# Nanobody mutations at the surface of a GCN5 family acetyltransferase

A phenylalanine on a target helix, grouped with isoleucine and valine side chains, formed a hydrophobic patch beneath the CDR3 loop of the starting nanobody (VHH). The target was a GCN5 family N-acetyltransferase from Fusobacteriaceae, possibly a single domain of the protein. All structures were modelled, and each effect reported here rests on a computed assessment of the interface, not on a measurement.

Target sequence: MKIRQIEAGDAEKFLRMLKKLDSETEFMMYEPGERRTTLEEQREIIERVQKNGDPVFLVENEEEIVGFLGGRRGTFNRVKHTVYIAMGIVEGYRGQGIGRKLMEQLDRWNVENDISRSELTVMCHNERAVSLYEGMGYQIEGRRKKSLLVDGRFVDEYYMGKTY

Starting nanobody: QVQLQESGGGLVQAGGSLKLSCTASGLDSNINSMGWFRQIARKKREFVASILLKSGSTNYLDSVKGRFIISRDDAKNTLYLQMNSLKPEDTAVYYCAAIELGIFDPPPEGNNYWGQGTQVTVSS

Predicted complex (target, then binder):
């Protein structure tokens, strides 16, 4: 199992993994089938990520992508020190310390790239993810009430941040 | 700052054609796609068509392929939707959108921009 940065050639495998995650869990933003990104769109998005220097790490197992941690750097001068992140791991690979390894890789990248603030949103009832982020030094900075509608129910999210 | 204004809607008989326009101003560098969505009464907004700003690659809802053509005039910052062979089920409010396609999730709130919409009504 290998952690590496995304490349444009990964577009098909990455898109397949994202669609699998959409269907496996309620913690992804897209509902099953809602992601309409085409292969060509995904490739162009990855090329933009590479040009912008955004951190997107993949977990590869036996030539399949089974997880990711991606970040989007702030684009304006006042926020270029920040990164907003999201992470997903395919069912069957969870609970094996992969999330922690991805977060450690991000921490190294953040320091090397002069990031002073890493931030995310997470559903409040996603206790495993919240615990992982707290264990990595993230703190809850706020609660977004009713920010999502999931299976007919409103769900709150935490804003979490880590400073370096 | 980003502003989108649609025009070109109206009433047309089945089998007819309409061309929608959307003028855009204030697009920021994160916007990588523009598109059209539609909303039929009491339903959620439905994707219709999109075009990548860099490559010009297009994407269409299956039910409109071959009938609708999305295009863009970069010099005028204007997006078009040519709608041919219109059917009563195409009746909807059509919205122009400026979109940041994200690497793994929809963009955070406030990163997509929408016009006010233009009504298209197709009579039988």
């Amino acid at each position: 199992m290998k952690i590496r940065q995304i490349e444009a050639g990964d577009a098909e495998k990455f898109l397949r993994m994202l669609k699998k995650l959409d269907s496996e869990t309620e913690f992804m933003m897209y509902e099953p089938g809602e992601r309409r990104t085409t292969l060509e769109e995904q490739r162009e998005i990855i090329e933009r990520v590479q040009k912008n220097g955004d951190p997107v790490f993949l977990v590869e197992n036996e030539e399949e992508i089974v997880g990711f941690l991606g970040g989007r750097r702030g684009t304006f001068n006042r926020v270029k020190h920040t990164v907003y992140i999201a992470m997903g791991i395919v069912e069957g690979y969870r609970g094996q310390g992969i999330g922690r390894k991805l977060m450690e890789q991000l921490d190294r990248w953040n320091v090397e790239n002069d990031i002073s603030r890493s931030e995310l949103t997470v559903m409040c009832h996603n206790e495993r993810a919240v615990s992982l982020y707290e264990g990595m030094g993230y703190q809850i900075e706020g609660r977004r009430k009713k920010s999502l509608l999931v299976d007919g129910r409103f769900v709150d999210e935490y804003y979490m941040g880590k400073t370096y | 700052q980003v502003q989108l204004q649609e025009s070109g809607g109206g009433l047309v008989q089945a089998g007819g054609s309409l061309k929608l326009s959307c003028t855009a101003s204030g697009l920021d560098s994160n916007i990588n796609s523009m598109g059209w969505f539609r909303q039929i009464a009491r339903k959620k907004r439905e994707f219709v068509a999109s075009i990548l700003l860099k490559s010009g690659s297009t994407n269409y809802l299956d039910s409109v392929k071959g009938r609708f053509i999305i295009s863009r005039d970069d010099a005028k910052n204007t997006l078009y939707l040519q709608m041919n062979s219109l059917k009563p089920e195409d009746t909807a409010v059509y919205y122009c959108a400026a979109i940041e396609l994200g690497i793994f999730d929809p963009p955070p709130e406030g990163n997509n921009y929408w016009g006010q919409g233009t009504q298209v009504t197709v009579s039988s």

Residues were numbered sequentially along each chain, without an antibody scheme. In the starting model, binder Ile103 lay against the patch around target Phe14, and binder Phe104 rested on neighbouring strands. CDR2 faced target Glu40, Glu41 and Glu44. Every mutation was made in the nanobody, and each mutant was compared with the parent sequence, meaning the best design at that point.

## Ser57Glu and Gly102Met

Ser57Glu with Gly102Met left predicted binding essentially unchanged. In CDR2, Glu57 stayed against target Glu40 but lacked the hydrogen bond that serine had made. In CDR3, glycine had only grazed target Ile45 and Arg48, whereas methionine reached target Arg72. A loss at one position may have offset a gain at the other. The parent sequence was retained.

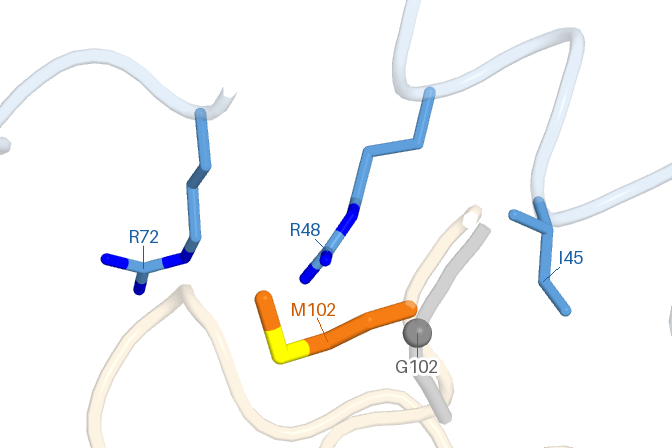
Gly102Met near target Ile45, Arg48 and Arg72, with the old side chain in gray, the new one in orange and target residues in blue. Only one of the repeated predictions is pictured each time, with dashes for its possible hydrogen bonds; the description keeps to bonds found in a majority of the models.

## Phe104Pro and Asp105Pro

The CDR3 pair Phe104Pro and Asp105Pro was predicted to be harmless, but was not adopted. Pro104 gave up phenylalanine's contact with target Phe68 and its backbone hydrogen bond to target Arg35, settling over target Gly70, Gly71 and Tyr84 through Ala86. Pro105 lost aspartate's contact with target Met29. The strand surface apparently did not require an aromatic partner.

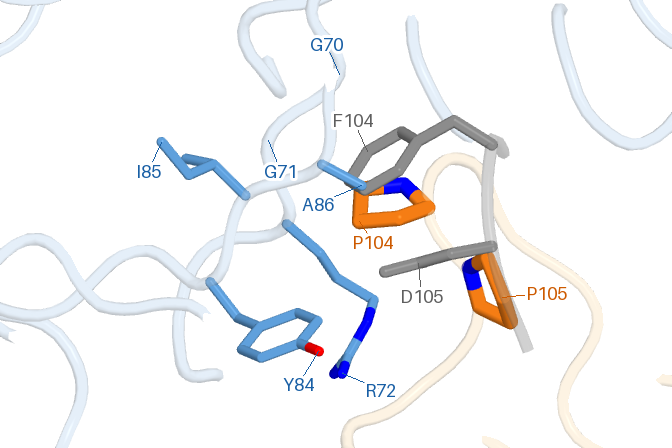
Phe104Pro and Asp105Pro near target Gly70 to Arg72 and Tyr84 to Ala86, with the old binder overlaid on the new pose.

## Asn30Glu

Asn30Glu in CDR1 was level with the parent sequence by the score and was not kept. Asparagine had made only glancing contact with target Arg48 and Thr75. Glutamate lay against the threonine and hydrogen-bonded to the arginine through its own backbone, but its charge found no salt bridge.

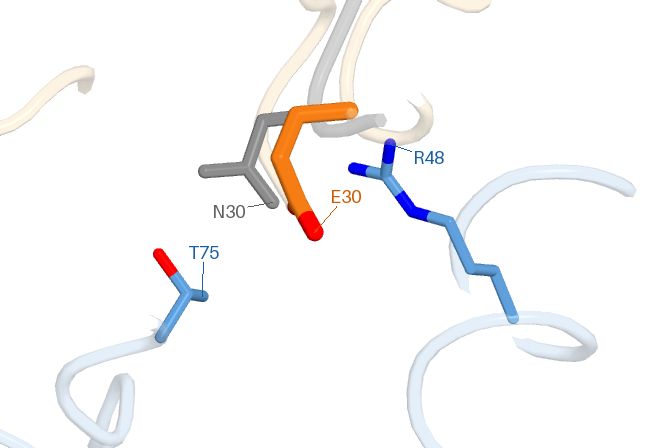
Asn30Glu beside target Arg48 and Thr75.

## Ser57Lys

Ser57Lys reduced predicted binding and was discarded. Lysine might have been expected to pair with target Glu40, yet it merely rested against it, without serine's hydrogen bond. Binder Lys54 also left target Glu44, and binder Asn59 lost its hydrogen bond to the backbone of target Arg36. Because glutamate had been tolerated at position 57, disturbance of these neighbours seemed a likelier cause than size alone.

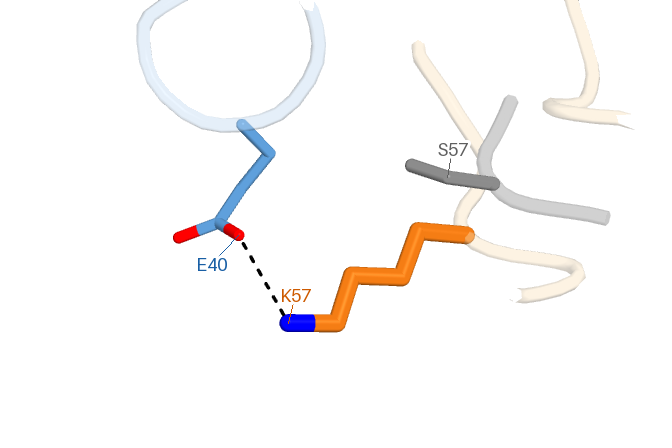
Ser57Lys beside target Glu40.

## Pro106Ile and Glu109Leu

Pro106Ile and Glu109Leu together made no appreciable difference in silico. Pro106 had contacted target Met29 and Tyr30, while Glu109 had no stable partner. Both new CDR3 side chains met target Tyr84, a suitable ring for aliphatic packing. However, hydrogen bonds from binder Ser55 to target Glu44 and from the binder Leu101 backbone to target Arg48 disappeared, possibly cancelling the benefit. Neither mutation was kept.

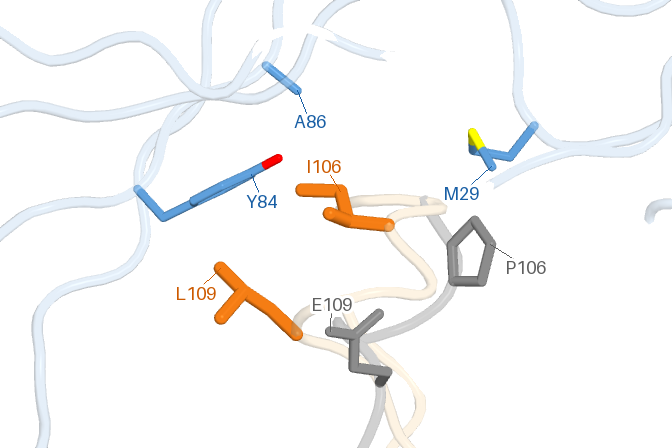
Pro106Ile and Glu109Leu near target Met29, Tyr84 and Ala86, with the old binder overlaid on the new pose.

## Asn32Gly and Asn59Trp

The mutant carrying Asn32Gly and Asn59Trp underperformed severely in silico and was rejected. In CDR1, Asn32 had only brushed target Ile45 and Arg48. In CDR2, Asn59 had bonded to the backbone of target Arg36 and lain against target Thr38. No reliable complex was modelled, so added flexibility from glycine could not be distinguished from crowding by tryptophan as a cause.

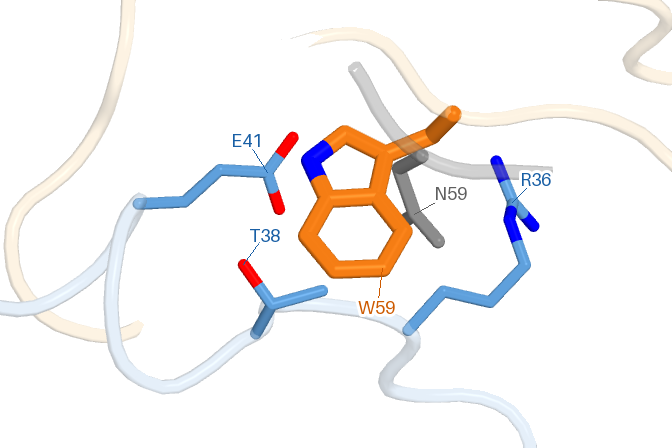
Asn59Trp near target Arg36, Thr38 and Glu41.

## Asn30Leu

Predicted binding was unchanged by Asn30Leu, and the parent sequence stood. Like glutamate, leucine replaced a marginal contact with a hydrogen bond from its backbone to target Arg48. Similar results for polar, acidic and hydrophobic residues suggested that this side chain mattered little.

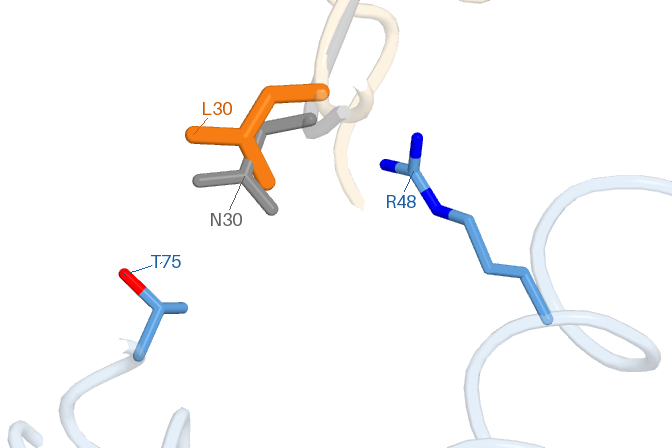
Asn30Leu beside target Arg48 and Thr75.

## Asn32Trp and Glu109Asn

Asn32Trp with Glu109Asn was predicted to be very harmful and was dropped. The mutant could not be placed on the target with confidence. Asn32 had been only marginally in touch with target Ile45 and Arg48, and binder Glu109 had lacked a persistent partner, so the original contacts did not explain the loss.

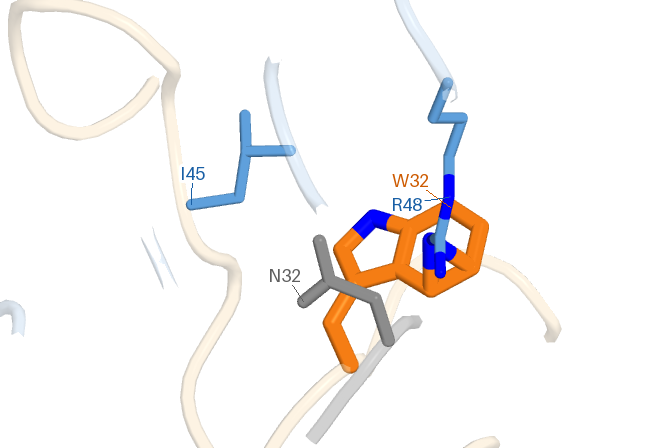
Asn32Trp near target Ile45 and Arg48.

## Leu52Asn and Ser57Gly

Leu52Asn combined with Ser57Gly was inferior by the score and was not retained. Leucine had covered target Glu41 and Glu44, whereas asparagine offered a hydrogen bond to the latter. Glycine lost serine's hold on target Glu40, and binder Ser55 switched its hydrogen bond from target Glu44 to Glu40. The new polar contacts probably failed to compensate for the lost CDR2 packing, although neither mutation was tested alone.

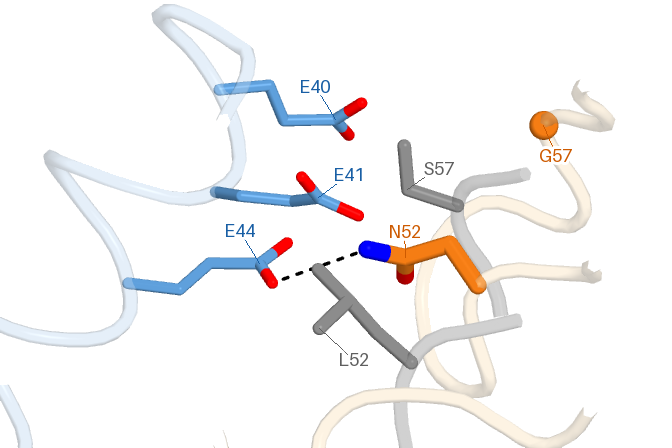
Leu52Asn and Ser57Gly facing target Glu40, Glu41 and Glu44.

## Leu101Ile

Leu101Ile in CDR3 had a neutral predicted effect and was not carried forward. Isoleucine preserved the contact with target Ile45, but lost leucine's packing on target Glu41 and its backbone hydrogen bond to target Arg48. Hydrophobic contact with the helix appeared sufficient here.

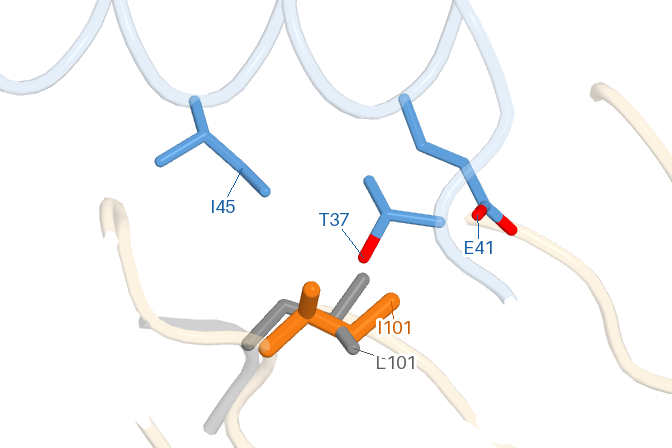
Leu101Ile near target Thr37, Glu41 and Ile45.

## Asn32Phe and Pro108Ala

With Asn32Phe and Pro108Ala, predicted binding was sharply reduced, and the mutant was rejected. No dependable binding arrangement emerged. The replaced residues had been peripheral, with Asn32 near target Ile45 and Arg48 and Pro108 near target Arg72. Glycine, tryptophan and phenylalanine at position 32 had now all accompanied large losses. This suggested a role for asparagine in shaping the binder's loops, although a second mutation was always present.

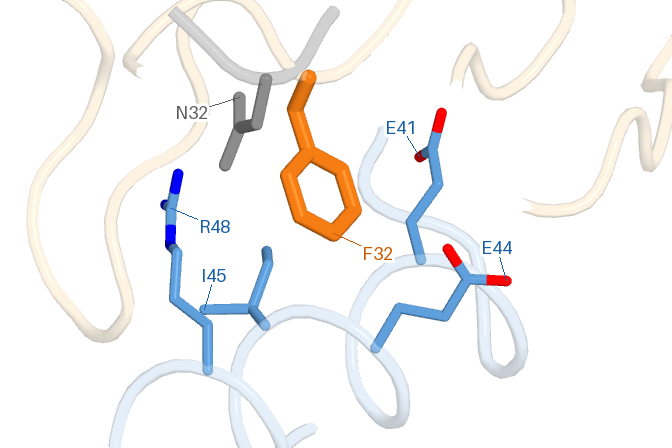
Asn32Phe near target Glu41, Glu44, Ile45 and Arg48.

## Gly102Leu and Phe104Val

The Gly102Leu and Phe104Val mutant outperformed the parent sequence in silico and replaced it. Leucine reached target Arg72, whose long side chain offers a hydrocarbon surface that glycine had not contacted. Valine lay over target Gly70, Gly71 and Tyr84, giving up phenylalanine's contact with target Phe68 and its backbone bond to target Arg35. Compact side chains may suit the exposed backbone of these glycines. Similar contacts from Met102 and Pro104 had brought no gain in separate mutants, however, so the credit could only go to the pair.

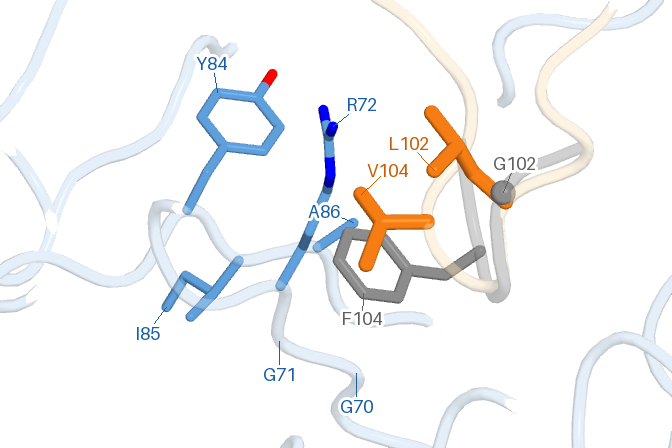
Gly102Leu and Phe104Val near target Gly70 to Arg72 and Tyr84 to Ala86, with the old binder overlaid on the new pose.

## Ser57Ala and Asp105His

Ser57Ala with Asp105His was predicted to be harmless, and the parent sequence remained in place. Serine in this parent only rested against target Glu40, as did alanine. Histidine lost aspartate's salt bridge with target Arg35 and its packing on target Met29 and Tyr30. Binder Pro106 and Pro107 gained contact with target Tyr84, which may have compensated.

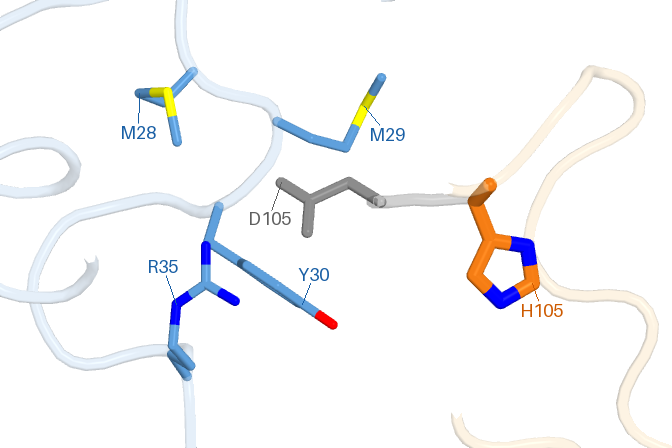
Asp105His near target Met28, Met29, Tyr30 and Arg35.

## Ile103Leu

Ile103Leu improved predicted binding and became part of the parent sequence. Both isomers contacted target Phe14, Ile45, Val49 and Val56, so leucine's advantage may have come from its branching, which could fit the patch or the loop's shape better. Further along CDR3, binder Pro106 met target Arg72 and Tyr84, and binder Pro107 also reached the tyrosine. Binder Asp105 lost its contacts, including the salt bridge with target Arg35.

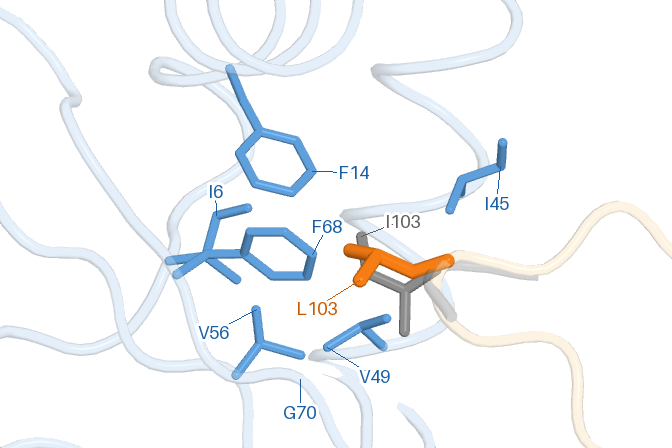
Ile103Leu among target Ile6, Phe14, Ile45, Val49, Val56, Phe68 and Gly70.

## Glu100Asp and Leu103Thr

Glu100Asp together with Leu103Thr was far inferior by the score and was discarded. Aspartate kept glutamate's salt bridge with target Arg72 and added one with target Arg48. Threonine retained contact with target Phe14 but lost target Ile45, Val49 and Val56, while binder Val104 left target Gly71 and Tyr84. The small, polar residue on the hydrophobic patch was the likelier cause, though it was not tested separately.

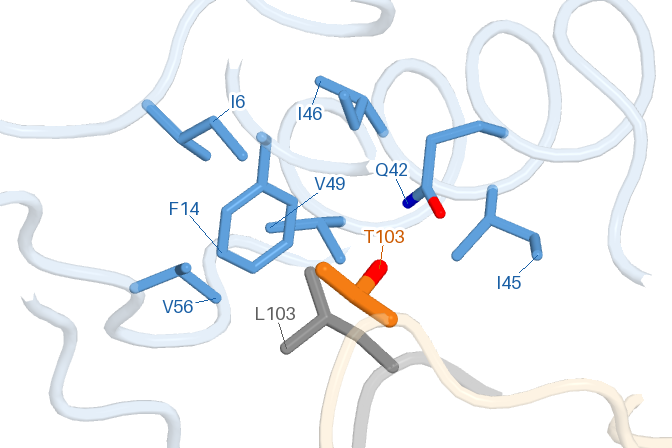
Leu103Thr near target Phe14, Gln42, Ile45, Val49 and Val56.

## Asn59Ser

Asn59Ser was predicted to be harmful and was not kept. Asparagine had hydrogen-bonded to the backbone of target Arg36 and lain against target Thr38. Serine, probably too short, scarcely reached either. Farther away, binder Glu109 lost contacts present in this parent, including a salt bridge with target Arg144.

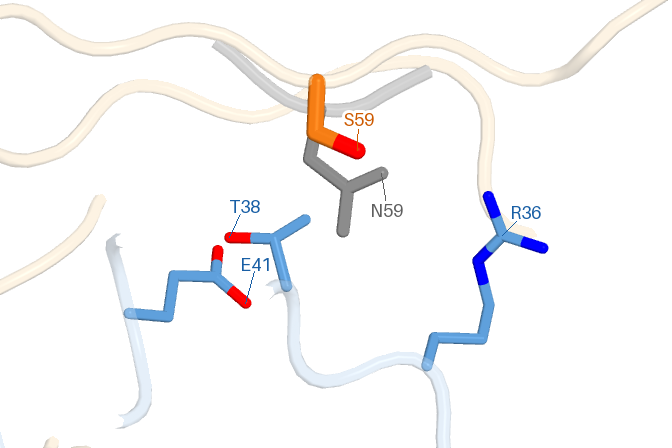
Asn59Ser near target Arg36, Thr38 and Glu41.

## Ser29Asp and Glu100Ser

Ser29Asp and Glu100Ser left predicted binding about the same and were not adopted. In CDR1, aspartate remained as marginal to target Arg48 as serine had been. Ser100 lost glutamate's salt bridge with target Arg72, and binder Val104 moved from the strands to target Leu18. The salt bridge therefore appeared dispensable, at least when the loop could rearrange.

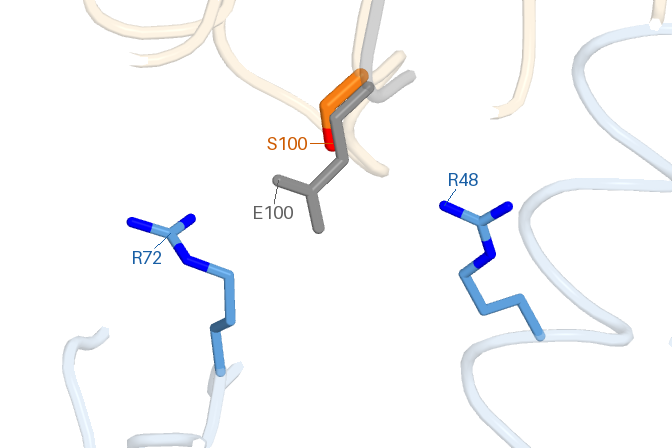
Glu100Ser near target Arg48 and Arg72.

## The resulting design

The best design carried Gly102Leu, Ile103Leu and Phe104Val. It was far superior to the starting nanobody by the score, and its interface was predicted with confidence.

Final nanobody: QVQLQESGGGLVQAGGSLKLSCTASGLDSNINSMGWFRQIARKKREFVASILLKSGSTNYLDSVKGRFIISRDDAKNTLYLQMNSLKPEDTAVYYCAAIELLLVDPPPEGNNYWGQGTQVTVSS

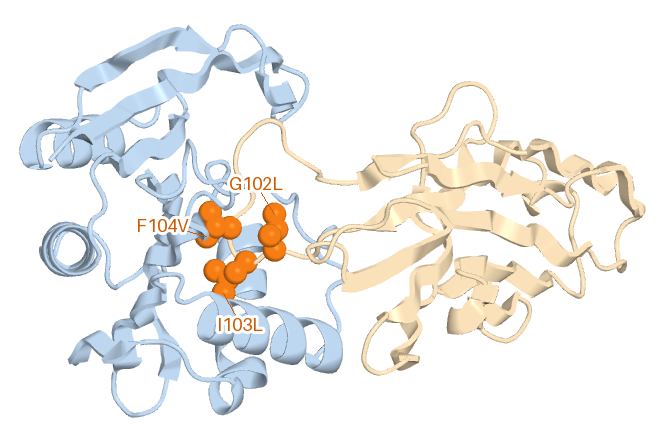
The whole final complex, with the target in pale blue, the binder in pale orange and side chains that differ from the start as orange spheres.

## What the predictions favored on this target

The predictions favored an aliphatic stretch in CDR3. Leucine at binder position 103 best suited the patch of target Phe14, Ile45, Val49 and Val56, while leucine or isoleucine at 101 served against target Ile45. Binder Leu102 on target Arg72 was favored jointly with the compact Val104 over target Gly70, Gly71 and Tyr84. Binder Pro106 and Pro107 extended the packing around that tyrosine.

In CDR2, the models favored keeping Asn59 for its hydrogen bond to the backbone of target Arg36, and probably Leu52 across the target's helical glutamates. Binder positions 30 and 105 were permissive, and individual salt bridges were a poor guide to predicted binding.

The changes to avoid were lysine at binder position 57 and serine at 59. Paired mutations also argued against a small polar residue at 103, tryptophan at 59, the combination of Asn52 and Gly57, and replacement of Asn32 despite its slight contact with the target.